Student: The target is the Fe(3+) ions import ATP-binding protein FbpC from Bacillota, with this sequence: MSIAFKLNKKLNYFDLDVEFSMGNELLVIEGASGAGKTTILNCLAGIVTPDEGKITIDDRVLFSHTDKVNIPAEKRNIGYLFQNYALFPNMTVKQNVLYGLKNKREYRKKATRKELLEYADHMMETLGIAHLAPKNSTAISGGEKQRVALARAMVTKPSLLLLDEPFSALDENTKGKIYEEFRAFKDSLKIPTILITHNHREAELFADRNITLKEGRIV

The starting minibinder has this sequence: SLQEAFFFRLAVADAKEWIKDSEDKAKDPKYDKDERDDYKVDANDYKEFLKLVQGALKFVEEEIKAAQ

Here is the predicted structure of the unmutated complex.
Amino acid sequence: MSIAFKLNKKLNYFDLDVEFSMGNELLVIEGASGAGKTTILNCLAGIVTPDEGKITIDDRVLFSHTDKVNIPAEKRNIGYLFQNYALFPNMTVKQNVLYGLKNKREYRKKATRKELLEYADHMMETLGIAHLAPKNSTAISGGEKQRVALARAMVTKPSLLLLDEPFSALDENTKGKIYEEFRAFKDSLKIPTILITHNHREAELFADRNITLKEGRIV
Amino acid sequence: SLQEAFFFRLAVADAKEWIKDSEDKAKDPKYDKDERDDYKVDANDYKEFLKLVQGALKFVEEEIKAAQ
Repeated sequence: MSIAFKLNKKLNYFDLDVEFSMGNELLVIEGASGAGKTTILNCLAGIVTPDEGKITIDDRVLFSHTDKVNIPAEKRNIGYLFQNYALFPNMTVKQNVLYGLKNKREYRKKATRKELLEYADHMMETLGIAHLAPKNSTAISGGEKQRVALARAMVTKPSLLLLDEPFSALDENTKGKIYEEFRAFKDSLKIPTILITHNHREAELFADRNITLKEGRIV
Repeated sequence: SLQEAFFFRLAVADAKEWIKDSEDKAKDPKYDKDERDDYKVDANDYKEFLKLVQGALKFVEEEIKAAQ
């Protein structure tokens, strides 16, 4: 599995202008707040439309300005862990994890729905949150919320995983344990993964490749 | 956060599509009665989800407005 992208986007203080490709590996993008890191992820996910450029995963074109292709976000099959996790409040852990499956054709067909539900249960076991399944998403810890958001992102079997400062909402006492758990999870990843952070230690811990973004450009 | 609002708005749009698809199938004679009844159950489940996400979205939008 591989991703290639070229993105041009006018931002308030500078232009985003990046080009990159990668295989089944974890890329860390470092850079100061406001350097354009989240904009890169939002363009890849289809949340923000680039002004120019192209995005491909293997042979599938997600975006091309020249060819007038712009696959909507919900059809890109991209897992996205937002900085604040964006769990649905007043819903259970299981309800949060299952959300993305309802968009899949296999879920809309009774014959294949059961297999998707069994896979989701397996993912929750793998991430150590199965015992939390009936709990309200507001009643769990920050580290547990992160794992629920990861499970939700992964249950759809995405072609690309995007992690927007996945540890920034965690206190320092919690981070050490979560770093160890994420390292173990990283060893199981079989898709391109992009992690953005302002914390160089996270790049040292997790990056297979590392780039720095400054004012919308790779430096 | 703006990312939460975007994600919840996407979930609202998704739920509306799921409801329409399920309701259309619940009336489609191509499916047998058991299948149509199952689609009715799906549609009701999605309507409950829609209510919860719309409430969450309203709350997040009010927080964003208050921070401005």

Tutor: Every structure and binding change we discuss is a computational prediction, not an experimental observation.

Student: D42, in the binder's second helix, forms a salt bridge with target R113. How would D42Q change the interaction with the target?

Tutor: It is predicted to weaken it greatly. Glutamine hydrogen bonds to the backbone of target R108 instead. Binder D38 takes over the pairing with R113, while binder D14 loses its hydrogen bond to target N103. Apparently these new contacts cannot replace a negative charge at position 42. The starting design remains the current lead.

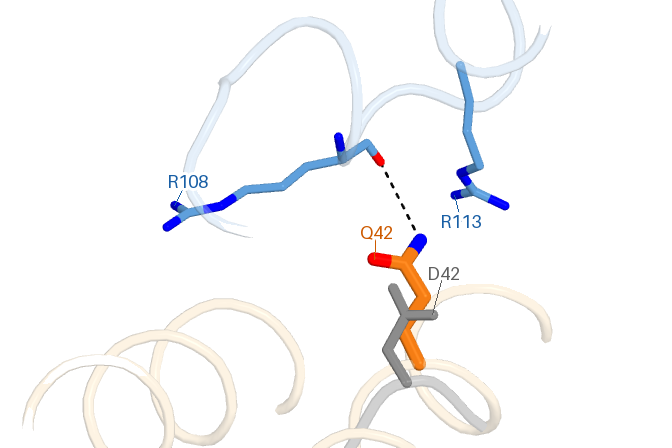
Close-up of D42Q, with the old side chain in gray, the new one in orange, and target R108 and R113 in blue. Only one of the repeated predictions is pictured each time, with dashes for its possible hydrogen bonds; the text goes by what most predictions agree on, which may be fewer bonds.

Student: F7, in the binder's first helix, nestles among target F82, F88, Y99 and R152. If F7M were the only difference from the current lead, would binding remain the same?

Tutor: No, predicted binding decreases. Methionine reaches the same residues plus target A86, but binder Q3 loses its hydrogen bond to target Y80, and binder F49 leaves target F88. A flexible chain probably fills this aromatic pocket less well than a flat phenyl ring.

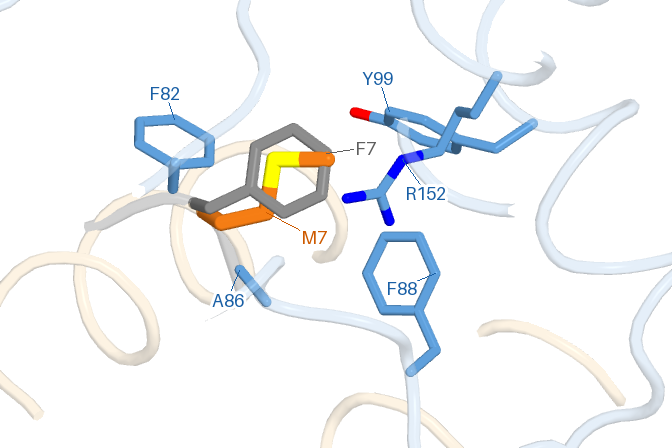
F7M beside target F82, A86, F88, Y99 and R152.

Student: Binder Y39, in the second helix, only grazes target R108. Does Y39R disrupt the binder's association with the target?

Tutor: Yes, the modelled association is weaker. The arginine lies near target R113, so repulsion between positive charges may contribute, along with the loss of the tyrosine itself.

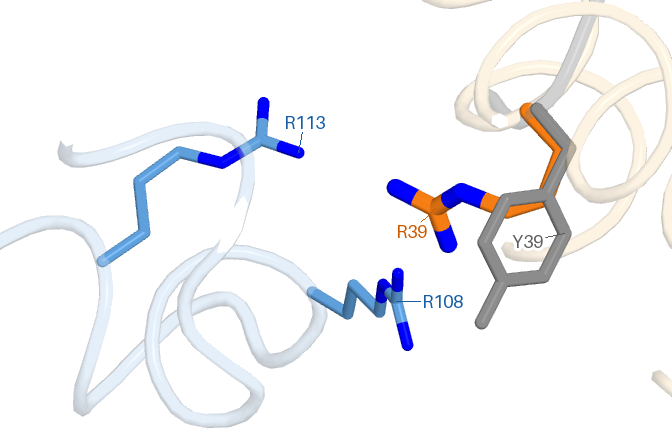
Y39R with target R108 and R113.

Student: Binder F8, in the first helix, rests against target L87, F88 and P89. Is the F8M variant worse at binding than the current lead?

Tutor: Yes, it is predicted to be much worse. Methionine keeps contact only with F88. The broad ring seems to cover this target loop in a way that a narrow side chain cannot, even a hydrophobic one.

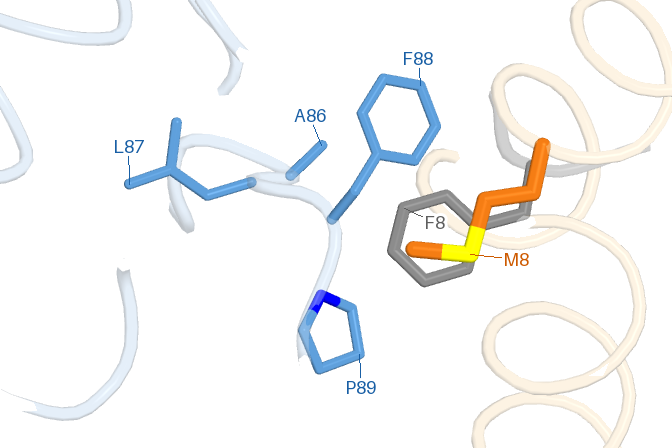
F8M alongside target A86, L87, F88 and P89.

Student: A11, in the binder's first helix, touches target F88 and Y99. If the binder carried A11Y, would its binding get stronger?

Tutor: No, it is expected to weaken sharply instead. The variant has no reliably predicted binding arrangement, so its contacts are unknown. A plausible inference is that alanine sits where the two proteins approach closely, leaving no room for tyrosine.

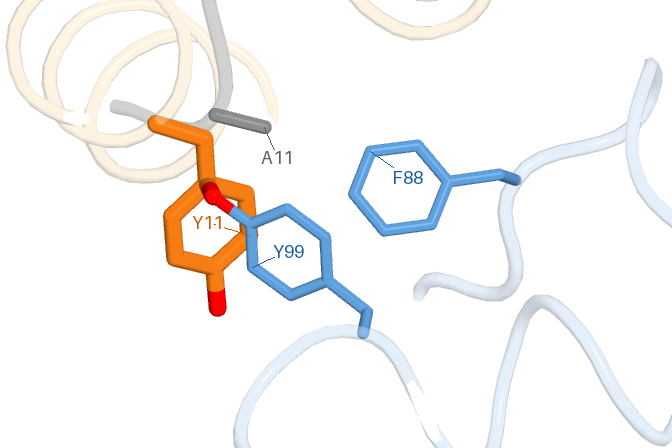
A11Y with target F88 and Y99.

Student: Back at binder Y39, with its glancing contact to target R108, how would Y39I change the interaction?

Tutor: The computed interaction becomes far weaker. Isoleucine makes no lasting target contact, binder W18 shifts from target Y99 toward R108, and binder F49 loses target F88. Since arginine also fares poorly here, tyrosine may help maintain the binder's shape. Its own target contact hardly explains the loss.

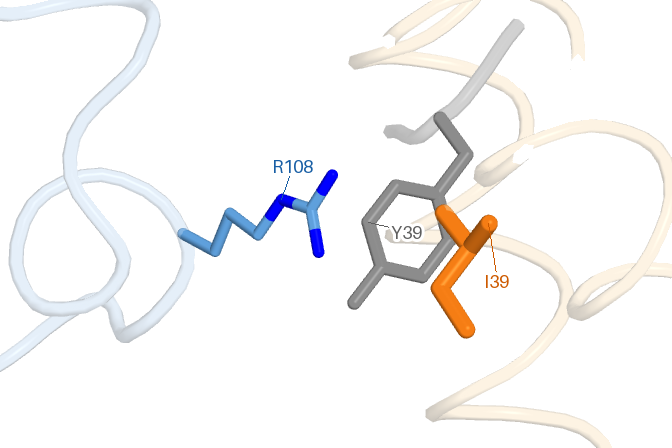
Y39I shown with target R108.

Student: S1, at the binder's N-terminus, hydrogen bonds to target N84. With S1G as the only difference, would binding remain the same?

Tutor: No, it is predicted to decrease. Glycine has no stable contact with the target. Serine may offer both a polar contact and an orderly start to the first helix, so the missing hydrogen bond need not be the whole cause.

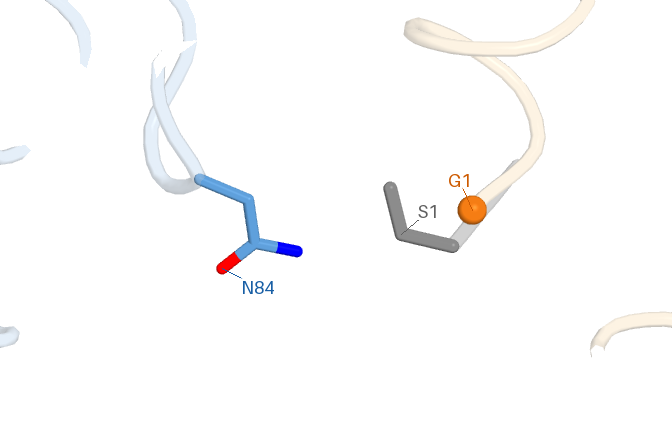
S1G shown with target N84.

Student: Binder Y46, in the second helix, lies against target K102. Does Y46G disrupt association?

Tutor: Yes, severely, according to the prediction. Glycine loses that contact, and the interface rearranges. Binder W18 trades target Y99 and N103 for R108, and binder Q3 lets go of target Y80, although binder A56 and F59 gain contacts with target F88 and P89, respectively. The ring probably braces this region, and glycine may also loosen the helix.

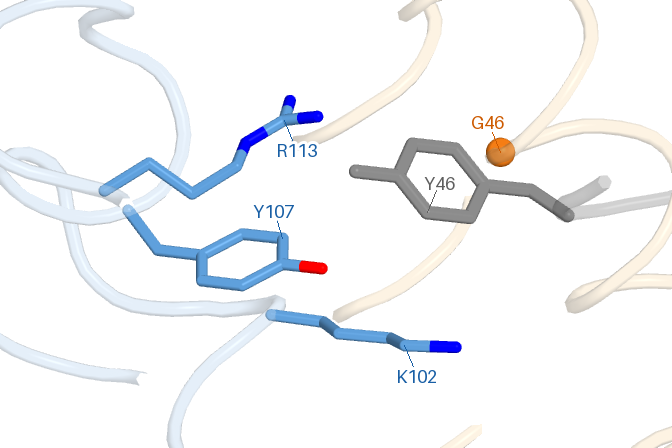
Y46G with target K102, Y107 and R113.

Student: W18, in the binder's first helix, contacts target Y99, K102 and N103, and hydrogen bonds to N103. Is the W18F variant worse at binding than the current lead?

Tutor: Yes, its predicted binding is far worse. Phenylalanine touches only target K102 and R108, while binder F49 and A56 lose target F88 and P89, respectively. Tryptophan's larger ring and its NH donor probably both matter, though this mutation cannot separate them.

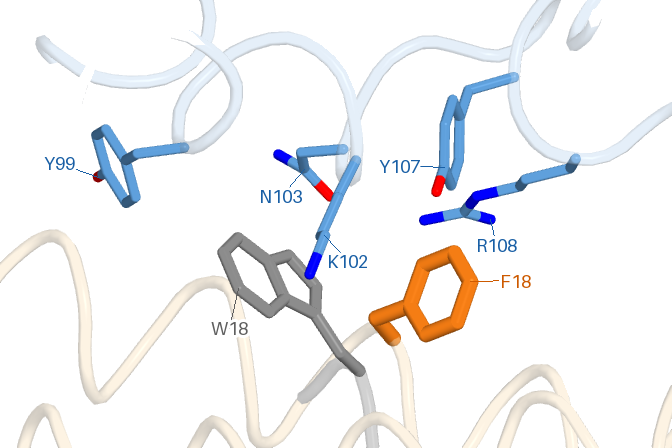
W18F among target Y99, K102, N103, Y107 and R108.

Student: If the binder carried Y46V, replacing the ring that leans on target K102, would binding get stronger?

Tutor: No, modelled binding drops steeply, and the binder cannot be placed on the target with confidence. Together with the glycine result, this suggests that position 46 needs tyrosine's reach or flat face. Both replacements also suit helices less well.

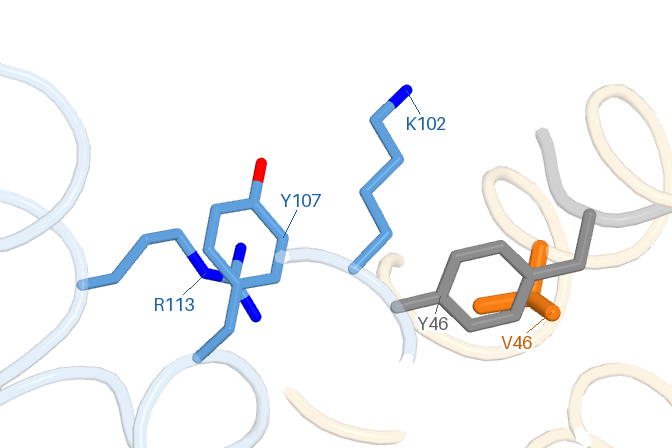
Y46V with target K102, Y107 and R113.

Student: How would S1D, at the binder serine that hydrogen bonds to target N84, change the interaction?

Tutor: It is expected to weaken it. Aspartate still hydrogen bonds to N84, so the contacts do not explain the result. With glycine also disfavored, serine seems to offer something beyond that bond, perhaps its particular geometry without a charge.

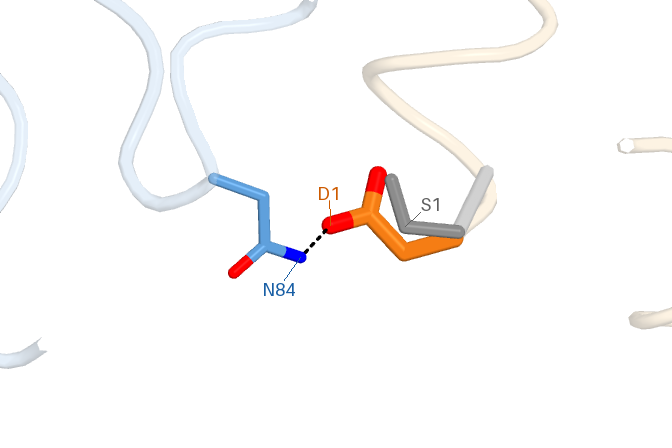
S1D beside target N84.

Student: Binder Q3, early in the first helix, hydrogen bonds to target Y80 and touches F82. If Q3F were the only change, would binding remain the same?

Tutor: No, the prediction is a large decrease. Phenylalanine gives up those partners and meets target T38 instead. This spot appears to favor a polar group that can hydrogen bond, which a phenyl ring lacks.

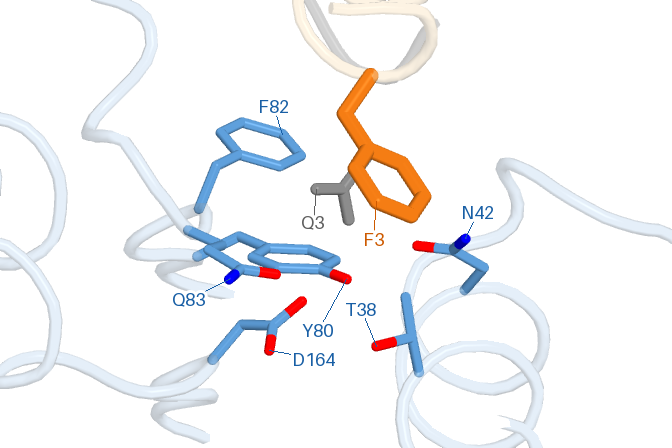
Q3F with target T38, N42, Y80, F82, Q83 and D164.

Student: Binder F7 sits among target F82, F88, Y99 and R152. Does F7H disrupt association?

Tutor: Yes, predicted association is badly disrupted, and no dependable bound structure emerges. Histidine is aromatic, but smaller and more polar. Taken with F7M, this suggests that the pocket wants both ring shape and hydrophobic bulk.

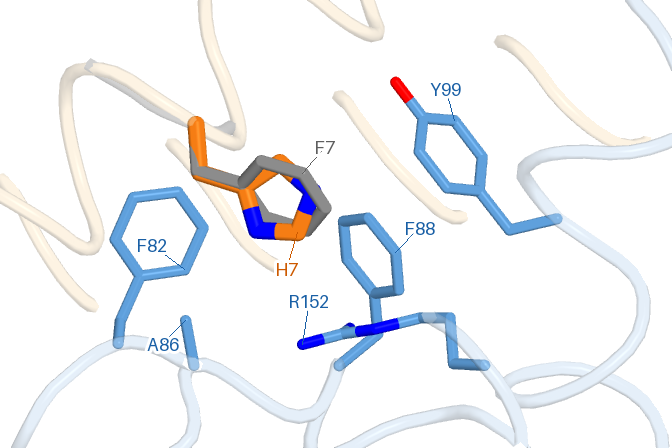
F7H with target F82, A86, F88, Y99 and R152.

Student: D14, in the binder's first helix, hydrogen bonds to target Y99 and N103 and lies near E74. Is the D14N variant worse at binding than the current lead?

Tutor: No, it is predicted to be better. Asparagine keeps the bond to Y99, though not to N103. It has nearly the same shape as aspartate but no charge, so relief of repulsion from E74 probably outweighs the lost bond. The D14N variant becomes the current lead.

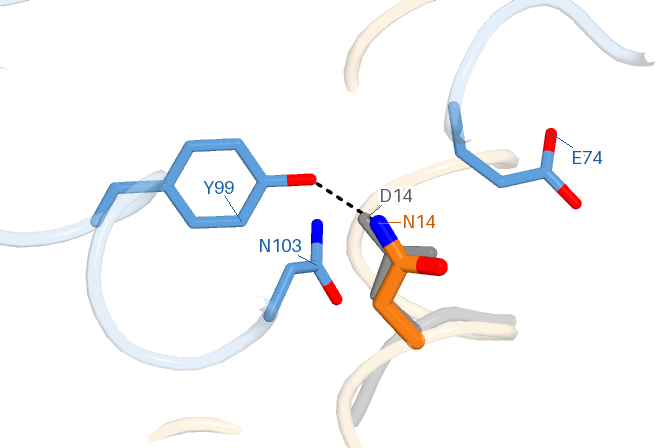
D14N beside target E74, Y99 and N103.

Student: Binder F59, in the second helix, has no persistent target contact. If the current lead also carried F59Q, would binding get stronger?

Tutor: Yes, computed binding gets stronger. Glutamine does not engage the target either, so contacts offer no explanation. A polar, helix-friendly residue may simply suit this part of the binder better. The current lead is now D14N+F59Q.

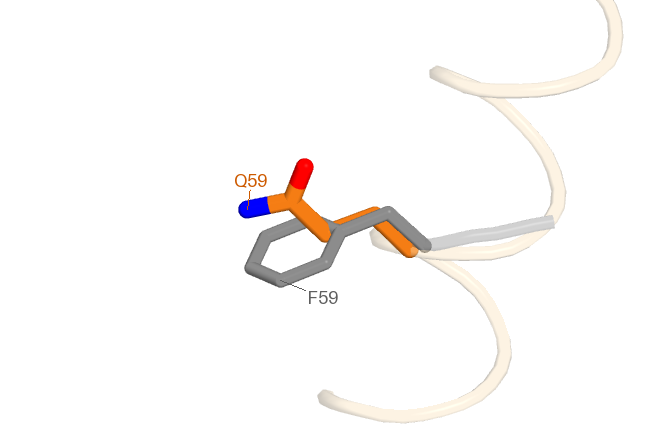
F59Q, with no target residue near enough to be drawn.

Student: Binder K25, in the first helix, sits near the similarly charged target R108. How would K25R change the interaction?

Tutor: The prediction suggests little or no change. Arginine leaves a positive charge near R108, so any repulsion presumably persists. Binder F8 loses a contact it has with target A86 in the current lead, without evident cost. The mutation is not kept.

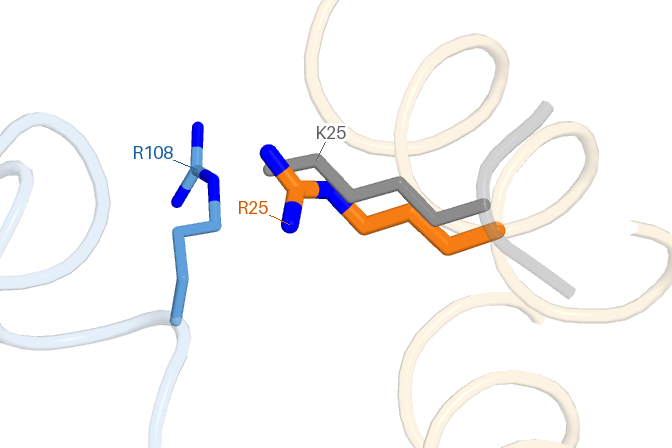
K25R near target R108.

Student: In the current lead, D38 in the binder's second helix only brushes target K110. If D38A were the only difference, would binding remain the same?

Tutor: No, it is predicted to decrease. Alanine settles against K110, while binder F8 loses target A86. Aspartate may provide a longer-range attraction to this positively charged patch that a methyl group cannot replace. D38 stays.

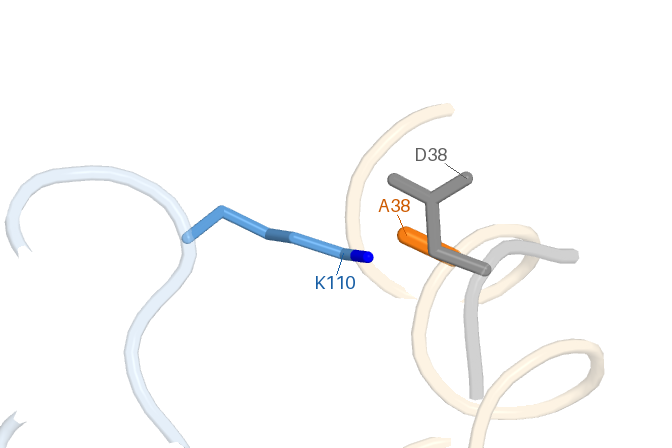
D38A beside target K110.

Student: Binder E17, in the first helix, makes no consistent contact with the target. Does E17K disrupt association?

Tutor: No, modelled association is essentially unaffected. Lysine forms a salt bridge with target E74, but the cost of shedding water and restraining a flexible side chain may cancel the gain. The current lead stays as it is.

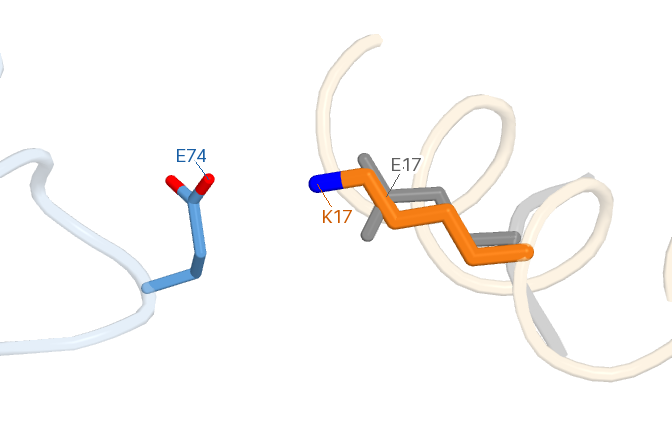
E17K beside target E74.

Student: Which design comes out best overall?

Tutor: The D14N+F59Q variant, which is predicted to bind far better than the starting design and has a confidently modelled interface. Its sequence is: SLQEAFFFRLAVANAKEWIKDSEDKAKDPKYDKDERDDYKVDANDYKEFLKLVQGALKQVEEEIKAAQ

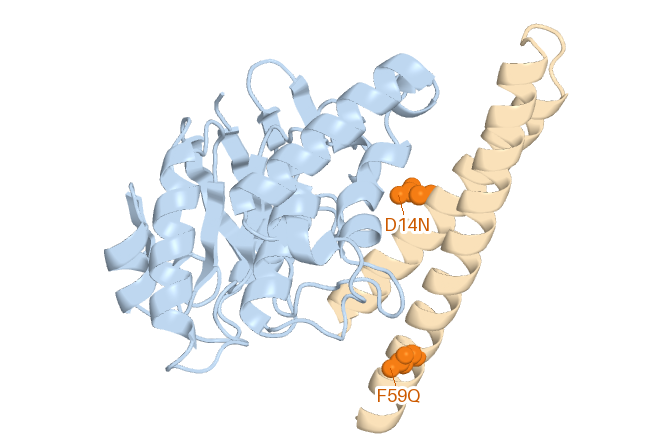
The whole final complex, with the target in pale blue, the binder in pale orange, and the side chains changed by D14N+F59Q as orange spheres.

Student: What does this target want from a binder?

Tutor: The predictions favor a hydrophobic core around target F82, F88, P89 and Y99. On the binder's first helix, that means phenylalanines at 7 and 8, a small residue at 11, and tryptophan at 18, reaching target Y99, K102 and N103. The second helix adds tyrosine at 46 against target K102. Binder F6, L10, F49, L52, V53 and A56 extend the contact surface, though no variant tests them.

Around that core, the predictions favor glutamine at binder position 3, hydrogen bonding to target Y80 and D164, and neutral asparagine at 14, near target E74. Acidic residues at binder positions 38 and 42 suit the target's basic patch of R108, K110 and R113. Binder S1, Y39 and Q59 are also preferred, for less clear reasons.

They disfavor replacing the core aromatic rings with smaller side chains, crowding position 11, putting a negative charge at 14, or placing a positive one near target R113. A new contact alone, even a salt bridge, does not guarantee better predicted binding.